# Editing an antibody against a DUF2203 protein

A lone tryptophan marks the helical side of this binding site, which also takes in strands bearing leucine and lysines. The target is a DUF2203 domain-containing protein from a Halobacteriovoraceae bacterium, and the binder is an antibody Fv. Every structure and binding effect described here is computed, not measured.

Target: MSNEAEVKTLNIFKIDENRSFTESEAYNLVNMLHIVTTKAKNKINSYSGQTQFHSRNPKEAEIYQAKLNEEIQKWSEKTRRLGAIPLSLYKVKIMAKEGGFFTWEFPSSELEWRP

Starting design: VH: QVQLPESGPRLVKPSETLSLTCSVSGESINSPFMHWTWIRQHPGKGLEWIGNIDLEEKTNYSPSLKTRLTISIDTSKNQFYLRLNSATAADTAVYYCARFLLADLYPYLMTPDDHVWGQGTTVTVSS VL: DIVMTQSPLSLPVTPGEPASISCRSSQSLLDSNGNTYLDWYLQKPGQSPQLLIYLASKRLSGVPDRFSGSGSGTYFTLKISRVEAEDVGVYYCMQGLQAPYTFGQGTKVEIK

Computed backbone of the complex, before any changes:
Amino acid sequence: MSNEAEVKTLNIFKIDENRSFTESEAYNLVNMLHIVTTKAKNKINSYSGQTQFHSRNPKEAEIYQAKLNEEIQKWSEKTRRLGAIPLSLYKVKIMAKEGGFFTWEFPSSELEWRP
Amino acid sequence: QVQLPESGPRLVKPSETLSLTCSVSGESINSPFMHWTWIRQHPGKGLEWIGNIDLEEKTNYSPSLKTRLTISIDTSKNQFYLRLNSATAADTAVYYCARFLLADLYPYLMTPDDHVWGQGTTVTVSS
Amino acid sequence: DIVMTQSPLSLPVTPGEPASISCRSSQSLLDSNGNTYLDWYLQKPGQSPQLLIYLASKRLSGVPDRFSGSGSGTYFTLKISRVEAEDVGVYYCMQGLQAPYTFGQGTKVEIK
Repeated sequence: MSNEAEVKTLNIFKIDENRSFTESEAYNLVNMLHIVTTKAKNKINSYSGQTQFHSRNPKEAEIYQAKLNEEIQKWSEKTRRLGAIPLSLYKVKIMAKEGGFFTWEFPSSELEWRP
Repeated sequence: QVQLPESGPRLVKPSETLSLTCSVSGESINSPFMHWTWIRQHPGKGLEWIGNIDLEEKTNYSPSLKTRLTISIDTSKNQFYLRLNSATAADTAVYYCARFLLADLYPYLMTPDDHVWGQGTTVTVSS
Repeated sequence: DIVMTQSPLSLPVTPGEPASISCRSSQSLLDSNGNTYLDWYLQKPGQSPQLLIYLASKRLSGVPDRFSGSGSGTYFTLKISRVEAEDVGVYYCMQGLQAPYTFGQGTKVEIK
């Protein structure tokens, strides 16, 4: 049956989700997250403004709305590739090696530890 | 496709704990921007929101159930859970688990895949 | 808690004719950003609920355009321009502004 296959799938899945960081490593990650998030926020703000600028032209507004959605998803993907877990826009969870997790929210330079 | 099968005992004795598991398949429970939600429907009646949990493990509970209710999440098992203590006949219902997009993202991200419901499981509380 | 009140609770229809369901909230569903958190669901017989309309008037992709939602503040309407046999079931409004999230009592739409 599939219990062994299920366990292997769970183990692979756990490895992907159990990327964990010391506090020092997490602060290095925050530095990279600042760069990635700043770029994403600038694009998202620009497309949001374009959507609003074209509010009376539905076809144009839809184009910028689609680009806005795409940029949010790109930020989410980049965040995950760096080893963080997106919680909400510009807020992430970082698994801690010592237990619990950190949270970070742009533009803070600080982590909050949750046991 | 994301699916949310519910599982657990279908018959619960009064005063015992009603316990259900929602197994997330087709995607990781670590999907961003989601509330993991329990909703129930009493026989011949409407829908009742029970509570939710997010990846911070922050919970919101219906006030009428709050004193008996625990919702928890286990990302390593790709599951989240409902526990309702001190069951009574009034807890007899179909129980649904669901995944909902965070409401502040509705204007930006809402697609058919962002709101997913399980098939529902009937729990009867009876002697 | 925000109380949601639907009318009517039972709505027999003839296929091809319009249908209208109202929903009233005990307080405004408008948030500080100008969004109105009122959703409409359909539960077809034997199925789980499915979202039709969100933010009062936005039709979810894939929902037929015969469904439309309107309203703001505390009074909302779901309209079906031409009812089809597949539209039977129980319709619920739900407020998503603040916990506890609450549903109306449901409107059962059935063929006469």

The prefixes H: and L: mark the antibody's heavy and light chains, each numbered sequentially; unprefixed residues belong to the target. Each variant is compared with the template, the best design so far.

## P to F at position H:32, Y to W at position H:108

H:P32, in CDR-H1, packs on P86. H:Y108, in CDR-H3, lies against L68 and I72 and has a backbone hydrogen bond to N69. What do larger rings do?

Result: The modelled interaction gets far weaker, with no reliable pose. Crowding is plausible at either position.

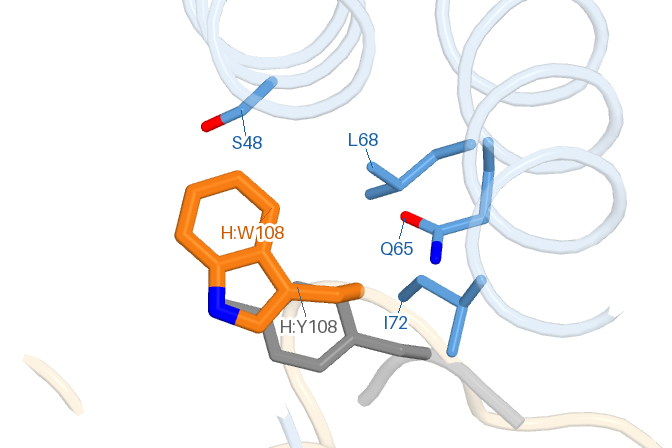
Y to W at position H:108 near Q65, L68 and I72, with the old side chain gray, the new orange and the target blue. The close-ups each come from a single predicted structure, whose polar contacts are dashed; the text follows the consensus of the predictions, so the two can differ.

## L to R at position H:55, P to I at position H:107

H:L55, in CDR-H2, and H:P107 form backbone hydrogen bonds to K93 and Q65, respectively. Can their side chains change?

Result: This is a far poorer predicted binder, lacking a credible pose. Arginine may repel K93, or losing proline may loosen CDR-H3.

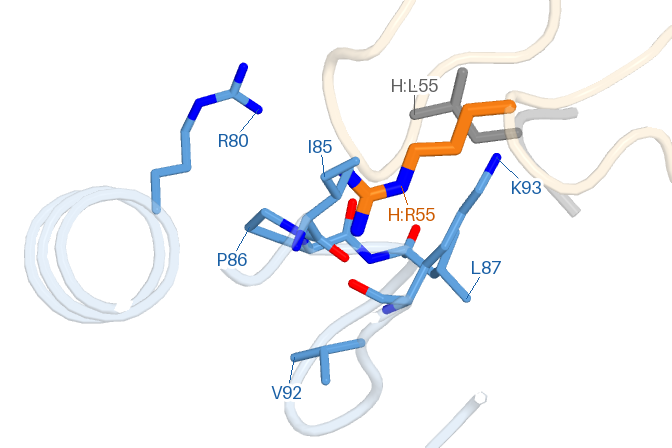
L to R at position H:55 near L87 and K93, overlaid on the earlier pose.

## L to R at position H:55, L to M at position H:102

H:L55 bonds to K93, while H:L102, in CDR-H3, rests on S88. How does arginine fare alongside a flexible methionine?

Result: Predicted binding weakens greatly, and placement is uncertain. The recurring arginine is suspect but is never tested alone.

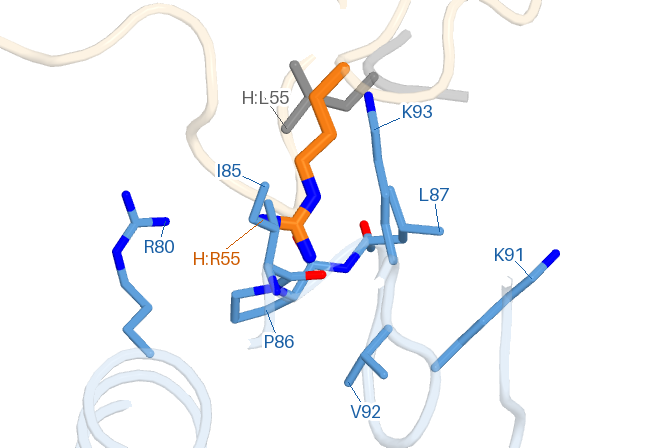
L to R at position H:55 near K91 and K93, overlaid on the earlier pose.

## F to S at position H:33, L to Q at position H:109

H:F33 packs against I72, W75, S76 and S88, and H:L109 against N69 and I72. Will polar replacements serve?

Result: The modelled interaction becomes much weaker, without a dependable pose. Both edits probably remove nonpolar cover from I72.

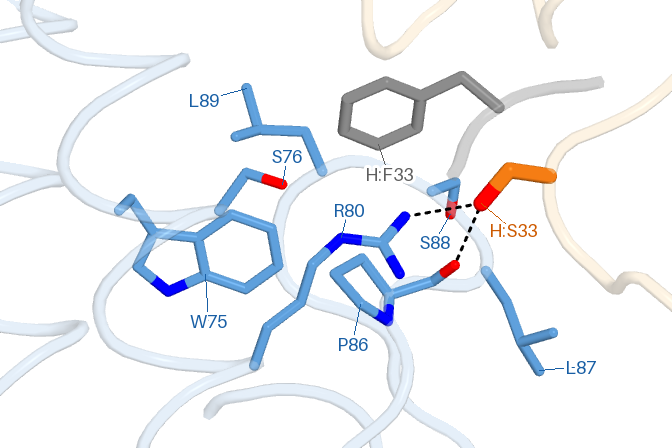
F to S at position H:33 near W75, S76 and S88.

## S to K at position H:31, G to S at position L:96

H:S31 grazes R80, and L:G96, in CDR-L3, has no steady target contact. What happens when both grow?

Result: The variant is a better predicted binder and becomes the template. H:K31 still only grazes R80 and L:S96 makes no lasting contact, but H:Y108 gains a backbone hydrogen bond to Q65. The effect may be indirect, and neither edit can be credited alone.

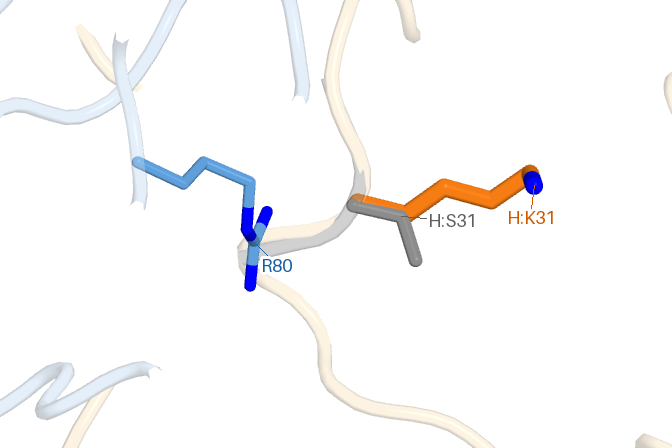
S to K at position H:31 near R80.

## N to R at position H:30, L to E at position H:102

H:N30 packs on E17 and I85 and has a backbone hydrogen bond to R80; H:L102 meets S88. Do charges suit these positions?

Result: The modelled interaction gets far weaker, leaving no trustworthy pose. Arginine could clash with R80, or glutamate could be costly to bury.

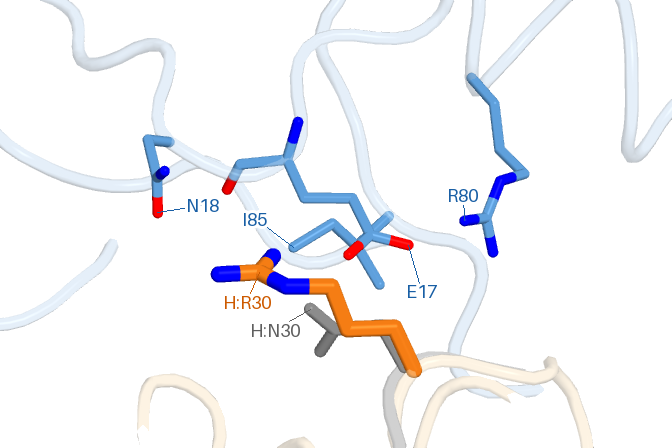
N to R at position H:30 near E17, R80 and I85, overlaid on the earlier pose.

## P to L at position H:32

In the current template, H:P32 sits against both R80 and P86. How does leucine compare?

Result: This single edit gives a much poorer predicted binder with no settled pose. Together with the phenylalanine variant, it suggests little room here.

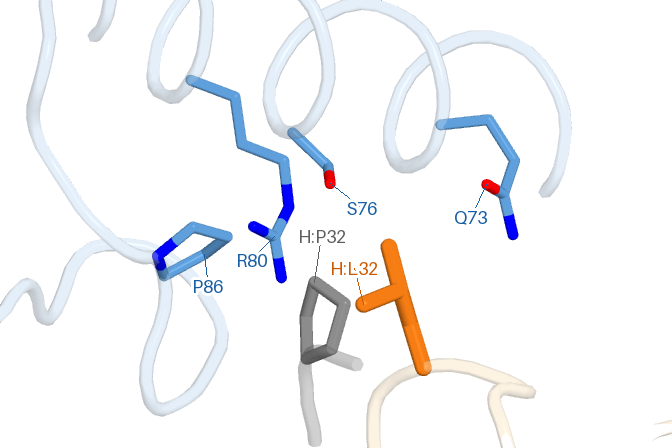
P to L at position H:32 near S76, R80 and P86.

## L to D at position H:102

H:L102 packs on S88. Can aspartate, similar in shape but charged, stand in?

Result: Predicted binding is far weaker, and the pose is unresolved. A carboxylate may lose its surrounding water without adequate compensation.

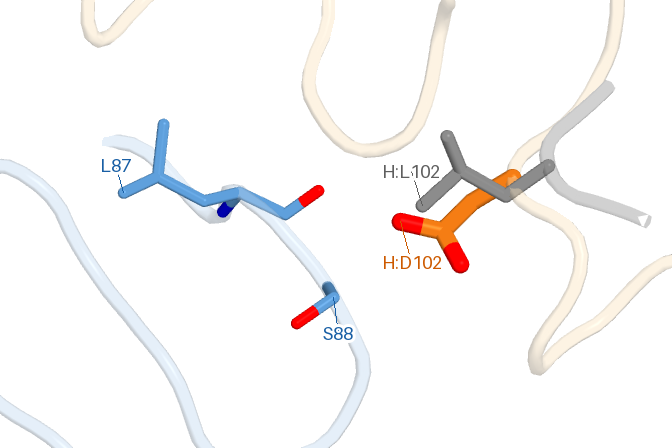
L to D at position H:102 near L87 and S88, overlaid on the earlier pose.

## L to Y at position H:55, P to R at position H:107

H:L55 and H:P107 hold backbone hydrogen bonds to K93 and Q65. What do bulkier side chains bring?

Result: The modelled interaction weakens sharply, with no convincing placement. Either edit might disturb the loop geometry these bonds need.

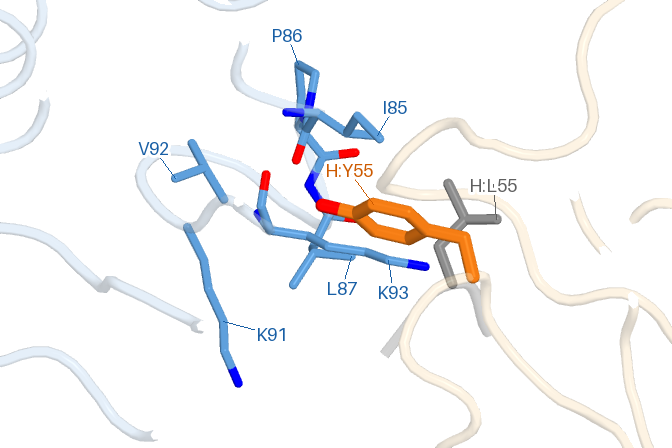
L to Y at position H:55 near L87, K91 and K93, overlaid on the earlier pose.

## L to H at position H:102

H:L102 leans on S88. What does a polar ring do there?

Result: It makes a far poorer predicted binder. H:H102 merely brushes L87, while H:F33 gains a backbone-to-backbone hydrogen bond with L87 but loses packing on S76 and P86. Leucine's shape and nonpolar surface may help seat the neighbouring loop.

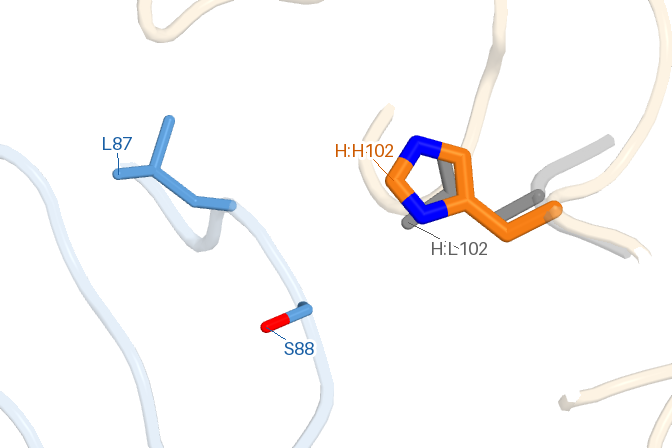
L to H at position H:102 near L87 and S88.

## Y to N at position H:108, L to Q at position H:109

H:Y108 bonds to Q65 and covers L68 and I72; H:L109 packs on N69 and I72. Can amides replace them?

Result: The modelled interaction gets weaker. H:N108 only skims L68, I72 and L89, and H:Q109 packs on Q65 instead. Lost hydrophobic contact with the helix is the likely cost.

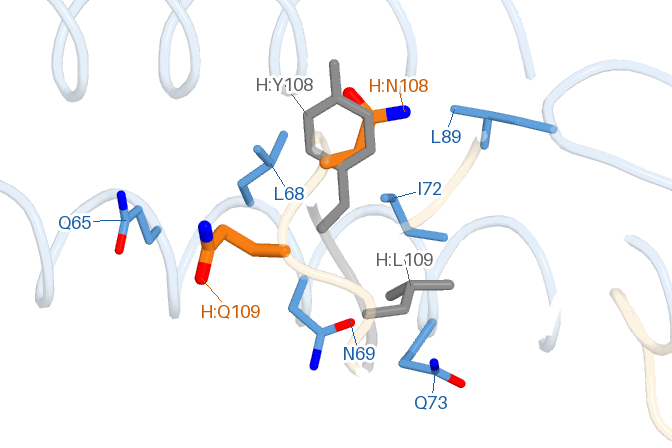
Y to N at position H:108 and L to Q at position H:109 near Q65, L68, N69 and I72.

## P to Y at position H:32, E to T at position H:56

H:P32 meets R80 and P86. H:E56 packs on L87 and T103 and forms salt bridges with K91 and R114. How do two hydroxyl-bearing residues fare?

Result: The variant is a much poorer predicted binder, with no reliable pose. Tyrosine may crowd its position, and threonine cannot form salt bridges.

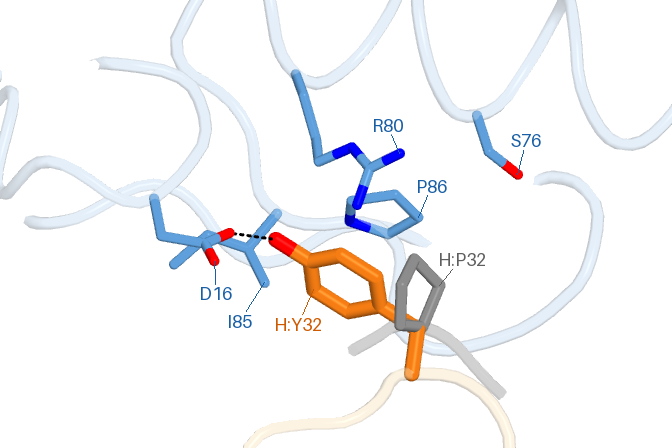
P to Y at position H:32 near S76, R80 and P86.

## E to M at position H:56, L to A at position H:102

H:E56 pairs with K91 and R114, and H:L102 touches S88. Are methionine and alanine enough?

Result: The modelled interaction is far weaker, and the pose is uncertain. Lost charge pairing, lost packing or both could be responsible.

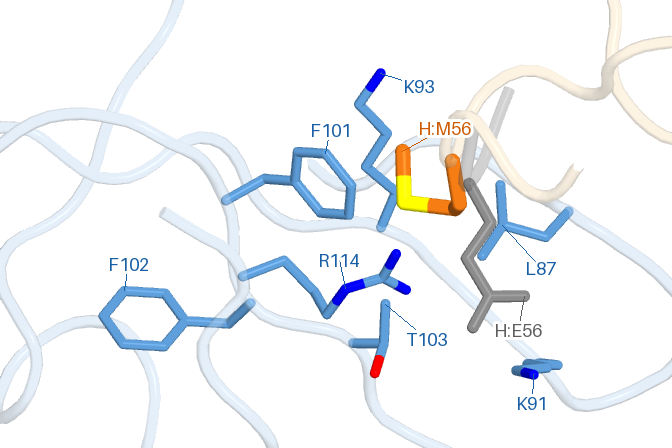
E to M at position H:56 near K91, T103 and R114, overlaid on the earlier pose.

## M to Y at position H:34, P to E at position H:112

Neither H:M34, in CDR-H1, nor H:P112, in CDR-H3, steadily contacts the target. Do they matter?

Result: Predicted binding gets much weaker, with no credible pose. Contacts do not explain this; either residue may support loop shape.

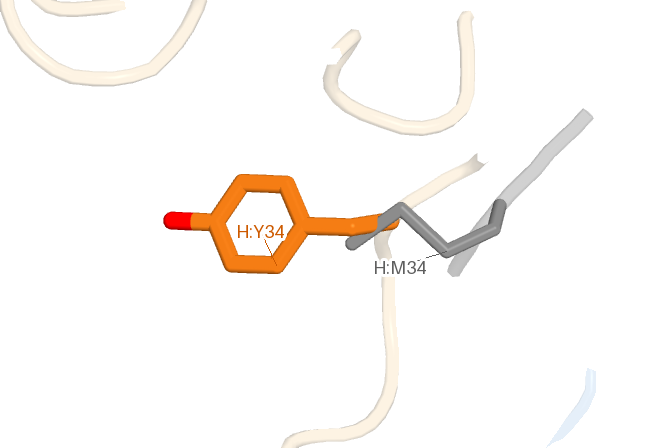
M to Y at position H:34, with no target residue close enough to draw.

## P to G at position H:32

H:P32 packs on R80 and P86. What follows from removing its ring?

Result: The modelled interaction gets stronger, and this variant becomes the template. H:G32 only brushes R80, P86 and L87. H:N30 loses its packing on E17, but H:K31 gains a backbone hydrogen bond to R80, and H:F33 a backbone-to-backbone one with L87. Glycine's small size and flexibility probably let the loop settle closer, consistent with the losses seen with larger residues.

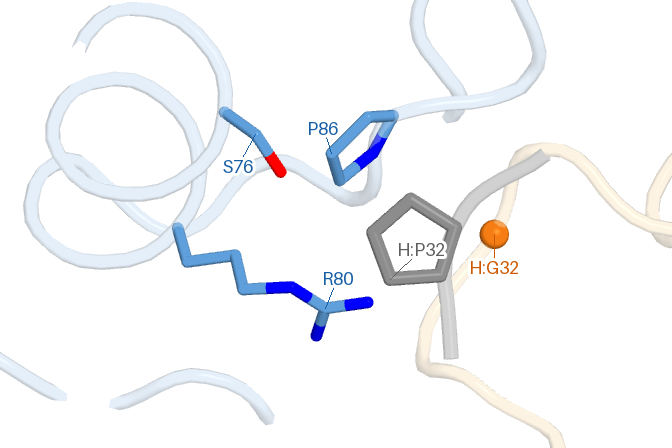
P to G at position H:32 near S76, R80 and P86.

## The resulting design

The best design carries S to K at position H:31, P to G at position H:32 and G to S at position L:96. It is a far better predicted binder than the start, with a moderately confident interface.

Final design: VH: QVQLPESGPRLVKPSETLSLTCSVSGESINKGFMHWTWIRQHPGKGLEWIGNIDLEEKTNYSPSLKTRLTISIDTSKNQFYLRLNSATAADTAVYYCARFLLADLYPYLMTPDDHVWGQGTTVTVSS VL: DIVMTQSPLSLPVTPGEPASISCRSSQSLLDSNGNTYLDWYLQKPGQSPQLLIYLASKRLSGVPDRFSGSGSGTYFTLKISRVEAEDVGVYYCMQSLQAPYTFGQGTKVEIK

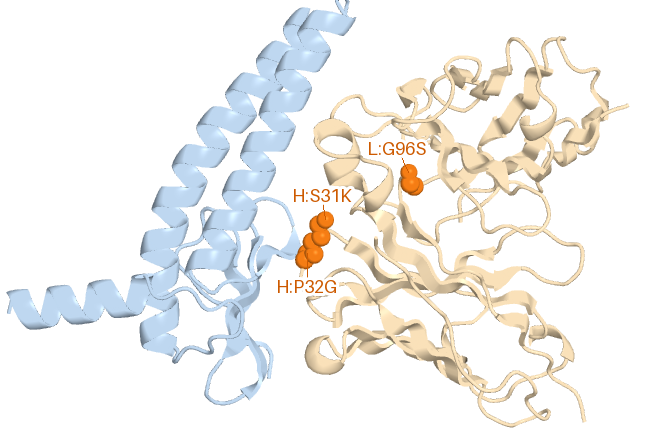
The final complex, with the target pale blue, the binder pale orange and side chains that differ from the start as orange spheres.

## What this target wants

The predictions favor an aromatic ring at H:33, spanning I72, W75, S76 and P86 through S88, next to glycine at H:32 and backbone hydrogen bonds from this loop to R80 and L87. They favor leucine at H:102 against S88.

They also support keeping hydrophobic bulk at H:108 and H:109 over L68 and I72, an acid at H:56 facing K91 and R114, and H:L55 and H:P107 with their backbone bonds. These preferences, like that at H:33, rest on paired edits and are less certain.

The predictions argue against larger side chains at H:32, polar or charged ones at H:102, and assuming that residues without target contacts are free to change.